Interviewer: The target is a Fido domain-containing protein from Bacillales.

Target sequence: MVYYLTAEEIIFIHYTVMEMYDDAEQAGIQFPDKFAWMLERPKTKLFGEEQFPSIIEKACCYYHSITTGHIFHNGNKRTALTVFVTFLDLNGYEFTMTNKEAEDFTVYLVEDAKFRGNDCIQHLAHELESYIRPIQKRKE

Starting antibody Fv: VH: QVQLVQSGAEVKKPGASVKVSCKAFGYGSTLYFHHWVRQAPGQGLEWVGWIFDFWGMARYAQKFQGRVTMTRDTSISTAYMELSRLRSDDTAVYYCARQPLLPRFALDSWGQGTMVTVSS VL: DIQMTQSPSSVSASVGDRVTIACQASQYIGDNLNWYQQRPGKAPQLLIYAGSKLQSGVPSRFSGSGSGTDFTLTINSLQPEDFATYYCQQMRPKPSTFGGGTKLEIK

This is the structural model for those sequences.
């Protein structure tokens, strides 16, 4: 069973990220219709078939939509990455990129044309899958 | 059920530095803030700062700017606070406390505290 | 920075009494107010978050109320284990600050 993030959880993450960087006055949803679509995108079905069946593809839906959609007034890249990692964690996966690598990848995601086409989520998931693994048990 | 275990008591001379560790058990996520809160003998609680483990971003109370550094090592689930140029009024118990990213702004787990004594 | 003013600074009461502790913020903080209990020699423990929400495992005799700038912690039917110091804390919008504490002594 997949845990999908709620609107309230994503807004909370966004505001928290903005406060971390002392940018809270620039927080908020810029495009409400794009925000609503972002919430539903990972659940997309066509003719009863999930379009994004894997956890990795669903996480990429959040990451891509927030990063490229300019959903918030500001902080879209940082919000997108934090939402992405949070979704993975809630569904039993960890993201193994360093913070520097993840920041650089987010810029690449925004700038590279391969992430603009019909298969953008599949391209994104393919590039990220080697950095995503099940959460391992930790010694206590 | 998160347990936070801090490093042992320290005795330091004025002008020295101290580095306190806080190891988390029972959950390995980086989606937490580690806060540091100190309490001088017989006094109330004083917020020192926080670090968000995922980003490594830290923010400090203005009173400690330039003297405190908060870091973490996510591979061993450990947060650190280093306080430099110690003076006698830095004598206190230093607590680490954890705030989850979701769903609340509250310190829901606390370490046992680390006594730091600064004396000549 | 936001100042958090607690009153009273201490209170003596008997087992079974009802005690009310006040906390006032120097500016609007919505419901972003937490209450902690600290028993002697121990780390603080979360009692109440978001002004009024009871932390898991905390007895129902504890309750929080208020919003904006004025907040109250109420302890109904005091028990011997409630001997402790109580702190309020705001965590947003600015760097976190604590109230000065209220020491509850049980007669």

Designer: Every structure and binding outcome here is a computational prediction, not an experimental measurement.

Interviewer: Numbering sequentially along the heavy (HC) and light (LC) chains, the first step is HC Phe54 to Tyr. What happens?

Designer: Phe54 rests against target Leu81 and Val85, with a backbone hydrogen bond to Asn99. Computed binding holds steady. Tyrosine keeps only Val85, so the contacts don't explain the tie. The start remains the working design.

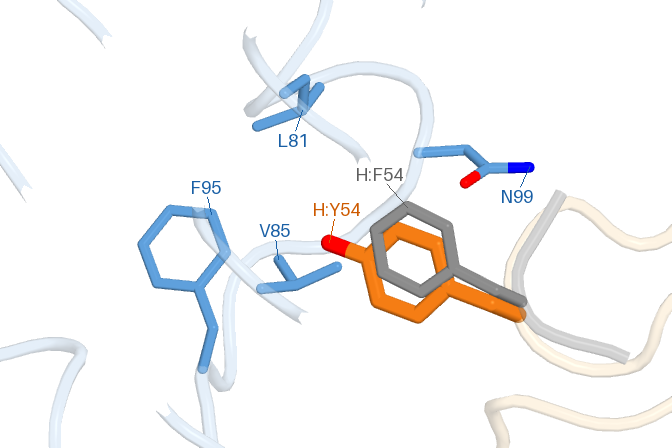
HC Phe54 to Tyr, old side chain gray and new orange, with target Leu81, Val85 and Asn99 in blue. Here and below, any dashes link polar atoms that lie close in one sampled model; some don't hold up in repeat predictions, and the text doesn't count them.

Interviewer: What about HC Phe54 to Leu with HC Trp55 to Phe?

Designer: Beside Phe54, Trp55 contacts target Met20 and Leu81, and its backbone also bonds to Asn99. The pair is predicted to boost binding and is kept. Leu54 meets target Thr82 and Val85, while Phe55 adds Tyr21 and Arg78. Smaller hydrophobic groups may fit better, though neither change is isolated.

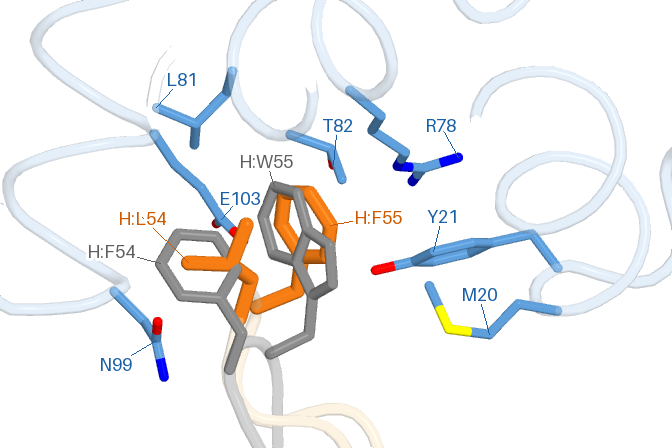
HC Phe54 to Leu and Trp55 to Phe, with target Met20, Tyr21, Arg78 and Thr82.

Interviewer: And HC Gly26 to Asp with HC Leu54 to Thr?

Designer: Gly26 grazes target Lys137 and Arg138; Leu54 covers Thr82 and Val85. Computed binding goes down sharply. Asp26 makes a backbone hydrogen bond to target Arg138, but Thr54 only brushes Val85, and HC Phe55 loses target Tyr21 and Arg78. Threonine may be too short and polar here.

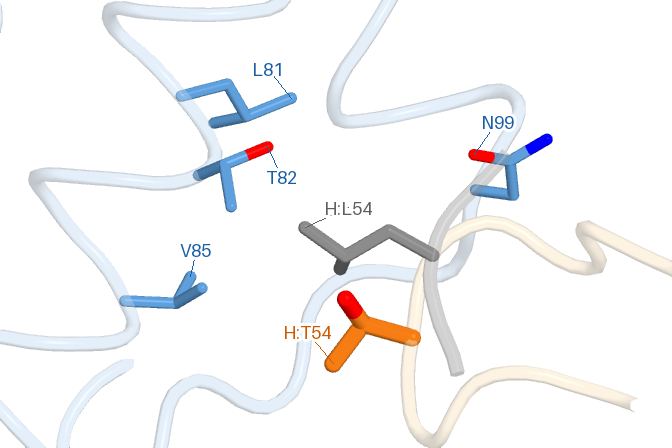
HC Leu54 to Thr, with target Thr82 and Val85.

Interviewer: How does HC Leu31 to Val fare?

Designer: Leu31 currently leans on target Val85. Computed binding goes up, and valine joins the working design. It contacts target Val85, Thr86 and Asp89, suggesting that a compact, branched side chain sits more snugly against that helix, although HC Phe33 loses target Thr16.

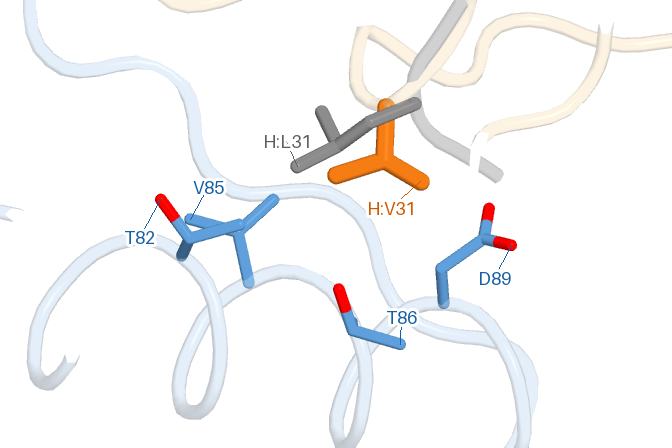
HC Leu31 to Val, with target Val85, Thr86 and Asp89.

Interviewer: HC Thr30 to Leu?

Designer: Thr30 skims target Val85. Predicted binding is essentially unchanged, so threonine stays. Leucine also reaches target Phe95 and Met97, probably too lightly to matter.

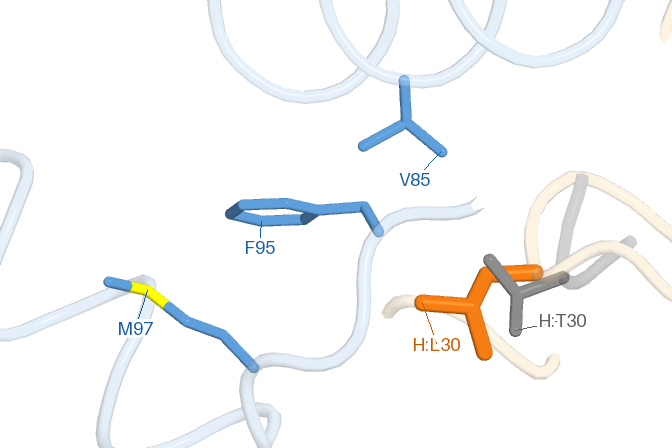
HC Thr30 to Leu, with target Val85, Phe95 and Met97.

Interviewer: What if HC takes Ser29 to Asp, Phe55 to His, Leu102 to Ile and Pro103 to Phe?

Designer: Ser29 hydrogen-bonds to target Asp89, Phe55 meets Arg78, and Leu102 spans Glu9, Phe12, Ile13 and Thr86; Pro103 has no stable partner. The combination is predicted to diminish binding greatly. His55 gains hydrogen bonds to target Tyr21 and Thr82, and Phe103 reaches Glu9, but Ile102 loses Phe12 and Ile13, and Asp29 loses Asp89. Repulsion between those aspartates may contribute.

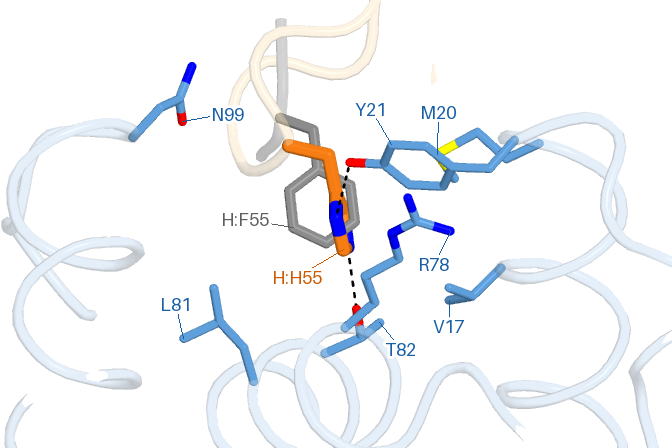
HC Phe55 to His, with target Met20, Tyr21, Arg78 and Thr82.

Interviewer: How about HC Thr30 to Ile with HC Phe33 to Val?

Designer: Thr30 grazes target Val85, and Phe33 presses on Met20. Computed binding goes far down. Ile30 brushes target Phe95 and Met97, Val33 scarcely reaches Met20, and HC Leu101 loses target Thr16. Removing the ring probably leaves a gap.

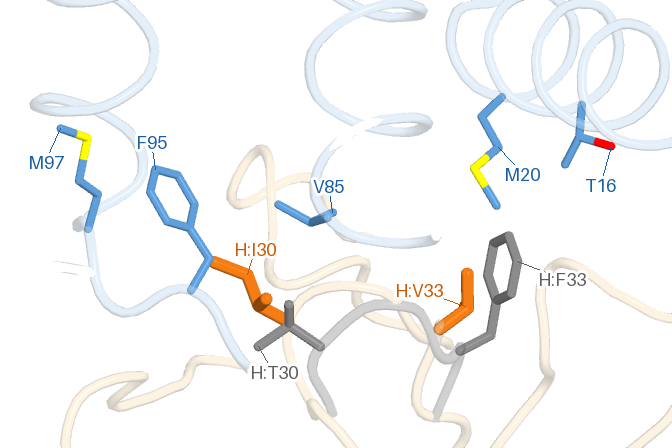
HC Thr30 to Ile and Phe33 to Val, with target Thr16, Met20 and Phe95.

Interviewer: And HC Phe55 to Val with HC Arg59 to Glu?

Designer: Phe55 lies against target Arg78; Arg59 forms a salt bridge with target Asp22 and hydrogen-bonds to Met20's backbone. This step is predicted to diminish binding severely. Val55 makes only glancing contacts, and Glu59 disengages. Both lost bulk and a negative charge near target Asp22 could be responsible.

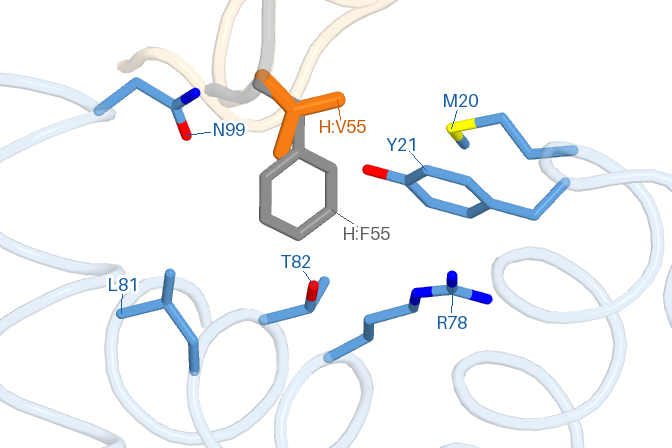
HC Phe55 to Val, with target Met20, Tyr21 and Arg78.

Interviewer: What comes of HC Met57 to Val, HC Arg104 to Gly, LC Pro93 to Val and LC Lys94 to Arg?

Designer: Met57 contacts target Met20 and Tyr21, and Lys94 pairs with Asp22; the other two lack lasting contacts. Computed binding goes up, so all four carry forward. Val57 and Arg94 keep the same partners, Gly104 grazes target Phe12, and Val93 stays unengaged. HC Phe105 loses target Phe12, and LC Arg92 its salt bridge to target Glu19. These contacts don't explain the gain.

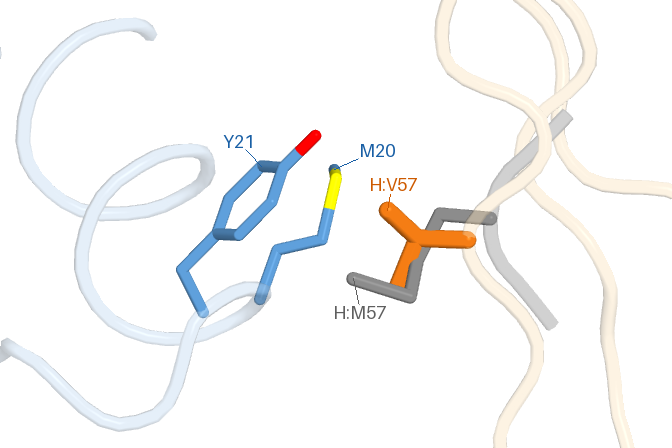
HC Met57 to Val, with target Met20 and Tyr21.

Interviewer: HC Phe105 to Gln with LC Gly30 to Ser?

Designer: Neither now engages the target consistently. Predicted binding stays level, and the pair is set aside. The replacements find no partners either, which may be why.

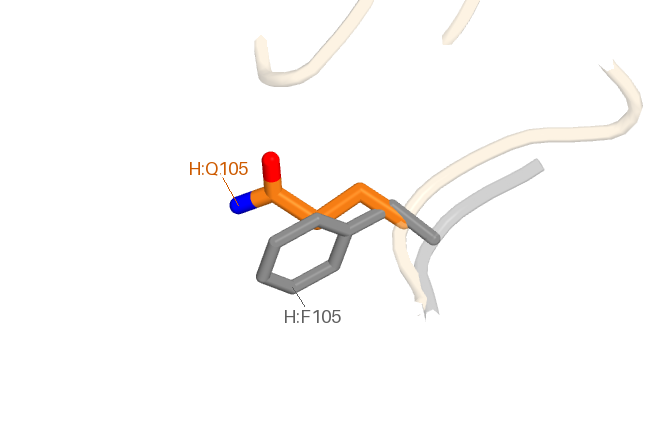
HC Phe105 to Gln, with no target residue close enough to draw.

Interviewer: And HC Phe105 to Gln alone?

Designer: Phe105 is again unengaged, and computed binding is about the same. Glutamine also stays clear, so the ring seems dispensable, though the working design retains it.

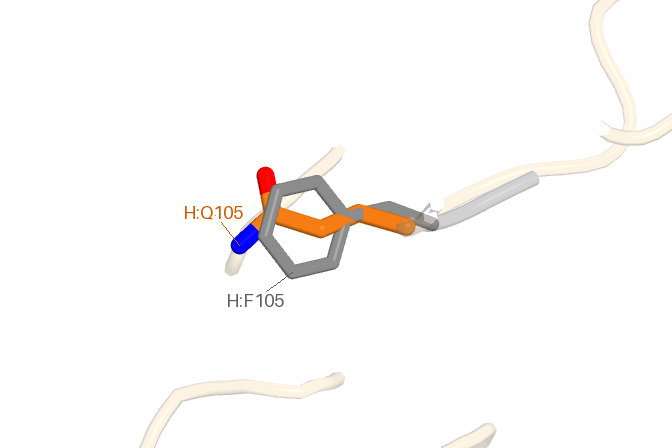
HC Phe105 to Gln, without nearby target residues.

Interviewer: Suppose HC takes Tyr27 to His, Ser29 to Asn, Val31 to Ile and Phe33 to Gly?

Designer: Tyr27 touches target Ile135, Ser29 bonds to Asp89, Val31 meets Val85, Thr86 and Asp89, and Phe33 covers Thr16 and Met20. Computed binding goes down steeply. Ile31 preserves its contacts, but His27 and Asn29 merely skim the target, and Gly33 loses touch. The missing ring is again a suspect, alongside the lost hydrogen bond.

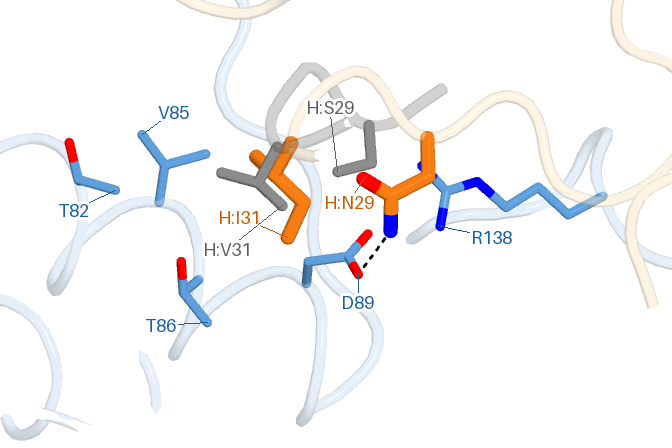
HC Ser29 to Asn and Val31 to Ile, with target Val85, Thr86 and Asp89.

Interviewer: What does HC Thr30 to Leu do in this working design?

Designer: Thr30 still grazes target Val85. Predicted binding hardly moves, and threonine remains. Leucine only brushes target Phe95, consistent with a tolerant edge position.

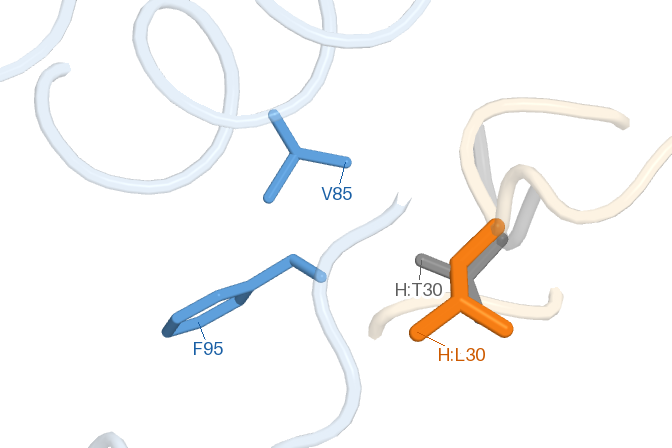
HC Thr30 to Leu, with target Val85 and Phe95.

Interviewer: And HC Thr30 to Leu together with HC Val57 to Thr, HC Gln99 to Gly and LC Asn32 to Tyr?

Designer: Thr30 skims target Val85, Val57 sits on Met20 and Tyr21, and the others lack stable partners. The set is predicted to diminish binding. Leu30 grazes target Phe95, Thr57 keeps valine's contacts and Tyr32 gains Phe12. Despite other gains, HC Phe33 loses target Thr16 and HC Trp50 loses target Met20. Disturbed packing there may outweigh the additions.

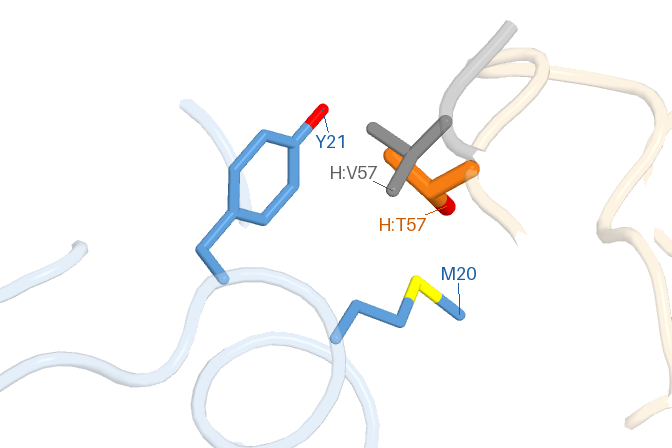
HC Val57 to Thr, with target Met20 and Tyr21.

Interviewer: What about HC Leu101 to Phe?

Designer: Leu101 nestles against target Ile13 and Thr16. Computed binding goes down sharply. The ring adds target Phe12 and Thr82, yet HC Leu102 loses target Ile13. The extra bulk probably crowds its neighbor, so more contact need not mean a better fit.

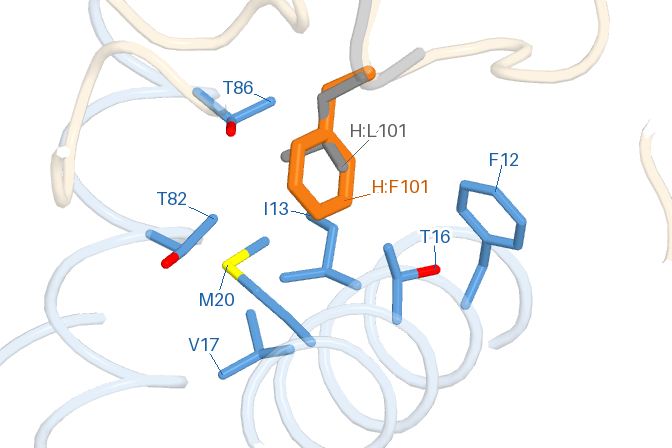
HC Leu101 to Phe, with target Phe12, Ile13, Thr16 and Thr82.

Interviewer: How does HC fare with Ser29 to Asp, Thr30 to Gln, Arg59 to Gln and Leu101 to Val?

Designer: Ser29 bonds to target Asp89, Thr30 grazes Val85, Arg59 holds Asp22 and Met20's backbone, and Leu101 meets Ile13 and Thr16. These changes are predicted to diminish binding greatly. Gln30 gains a hydrogen bond to target Phe95's backbone, but Asp29 and Gln59 lose their polar partners, and Val101 scarcely reaches the target. Those losses likely dominate.

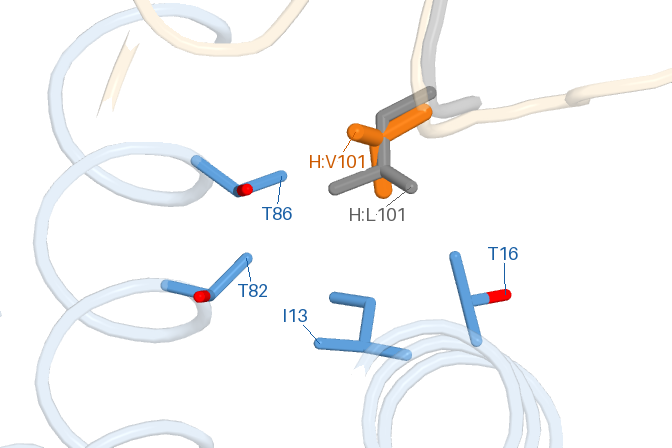
HC Leu101 to Val, with target Ile13 and Thr16.

Interviewer: Which design is best overall?

Designer: The one combining HC Leu31 to Val, Phe54 to Leu, Trp55 to Phe, Met57 to Val and Arg104 to Gly with LC Pro93 to Val and Lys94 to Arg. Its computed binding is far above the start's, and its interface is modelled with confidence.

Its sequence: VH: QVQLVQSGAEVKKPGASVKVSCKAFGYGSTVYFHHWVRQAPGQGLEWVGWIFDLFGVARYAQKFQGRVTMTRDTSISTAYMELSRLRSDDTAVYYCARQPLLPGFALDSWGQGTMVTVSS VL: DIQMTQSPSSVSASVGDRVTIACQASQYIGDNLNWYQQRPGKAPQLLIYAGSKLQSGVPSRFSGSGSGTDFTLTINSLQPEDFATYYCQQMRVRPSTFGGGTKLEIK

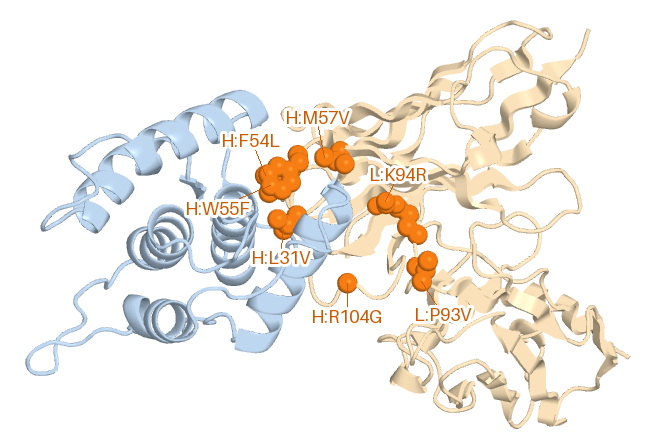
The final complex, target pale blue and binder pale orange, with side chains that differ from the start as orange spheres.

Interviewer: What does this target want from a binder?

Designer: The predictions favor well-sized hydrophobic side chains against its helices: HC Val31 and Leu54 around target Val85, HC Leu101 and Leu102 around target Ile13, and HC Phe55 against target Tyr21 and Arg78. Target Met20 is surrounded by HC Val57 and the rings of HC Phe33, Trp50 and Phe52. They also favor a hydrogen-bond donor, HC Ser29, for target Asp89, and positive charges, HC Arg59 and LC Arg94, for target Asp22.

The clearest thing to avoid is phenylalanine at HC 101. Shrinking HC 33 or 55, putting threonine at HC 54, making HC 29 acidic or removing HC 59's positive charge also looks unfavorable, though that evidence comes only from combined changes.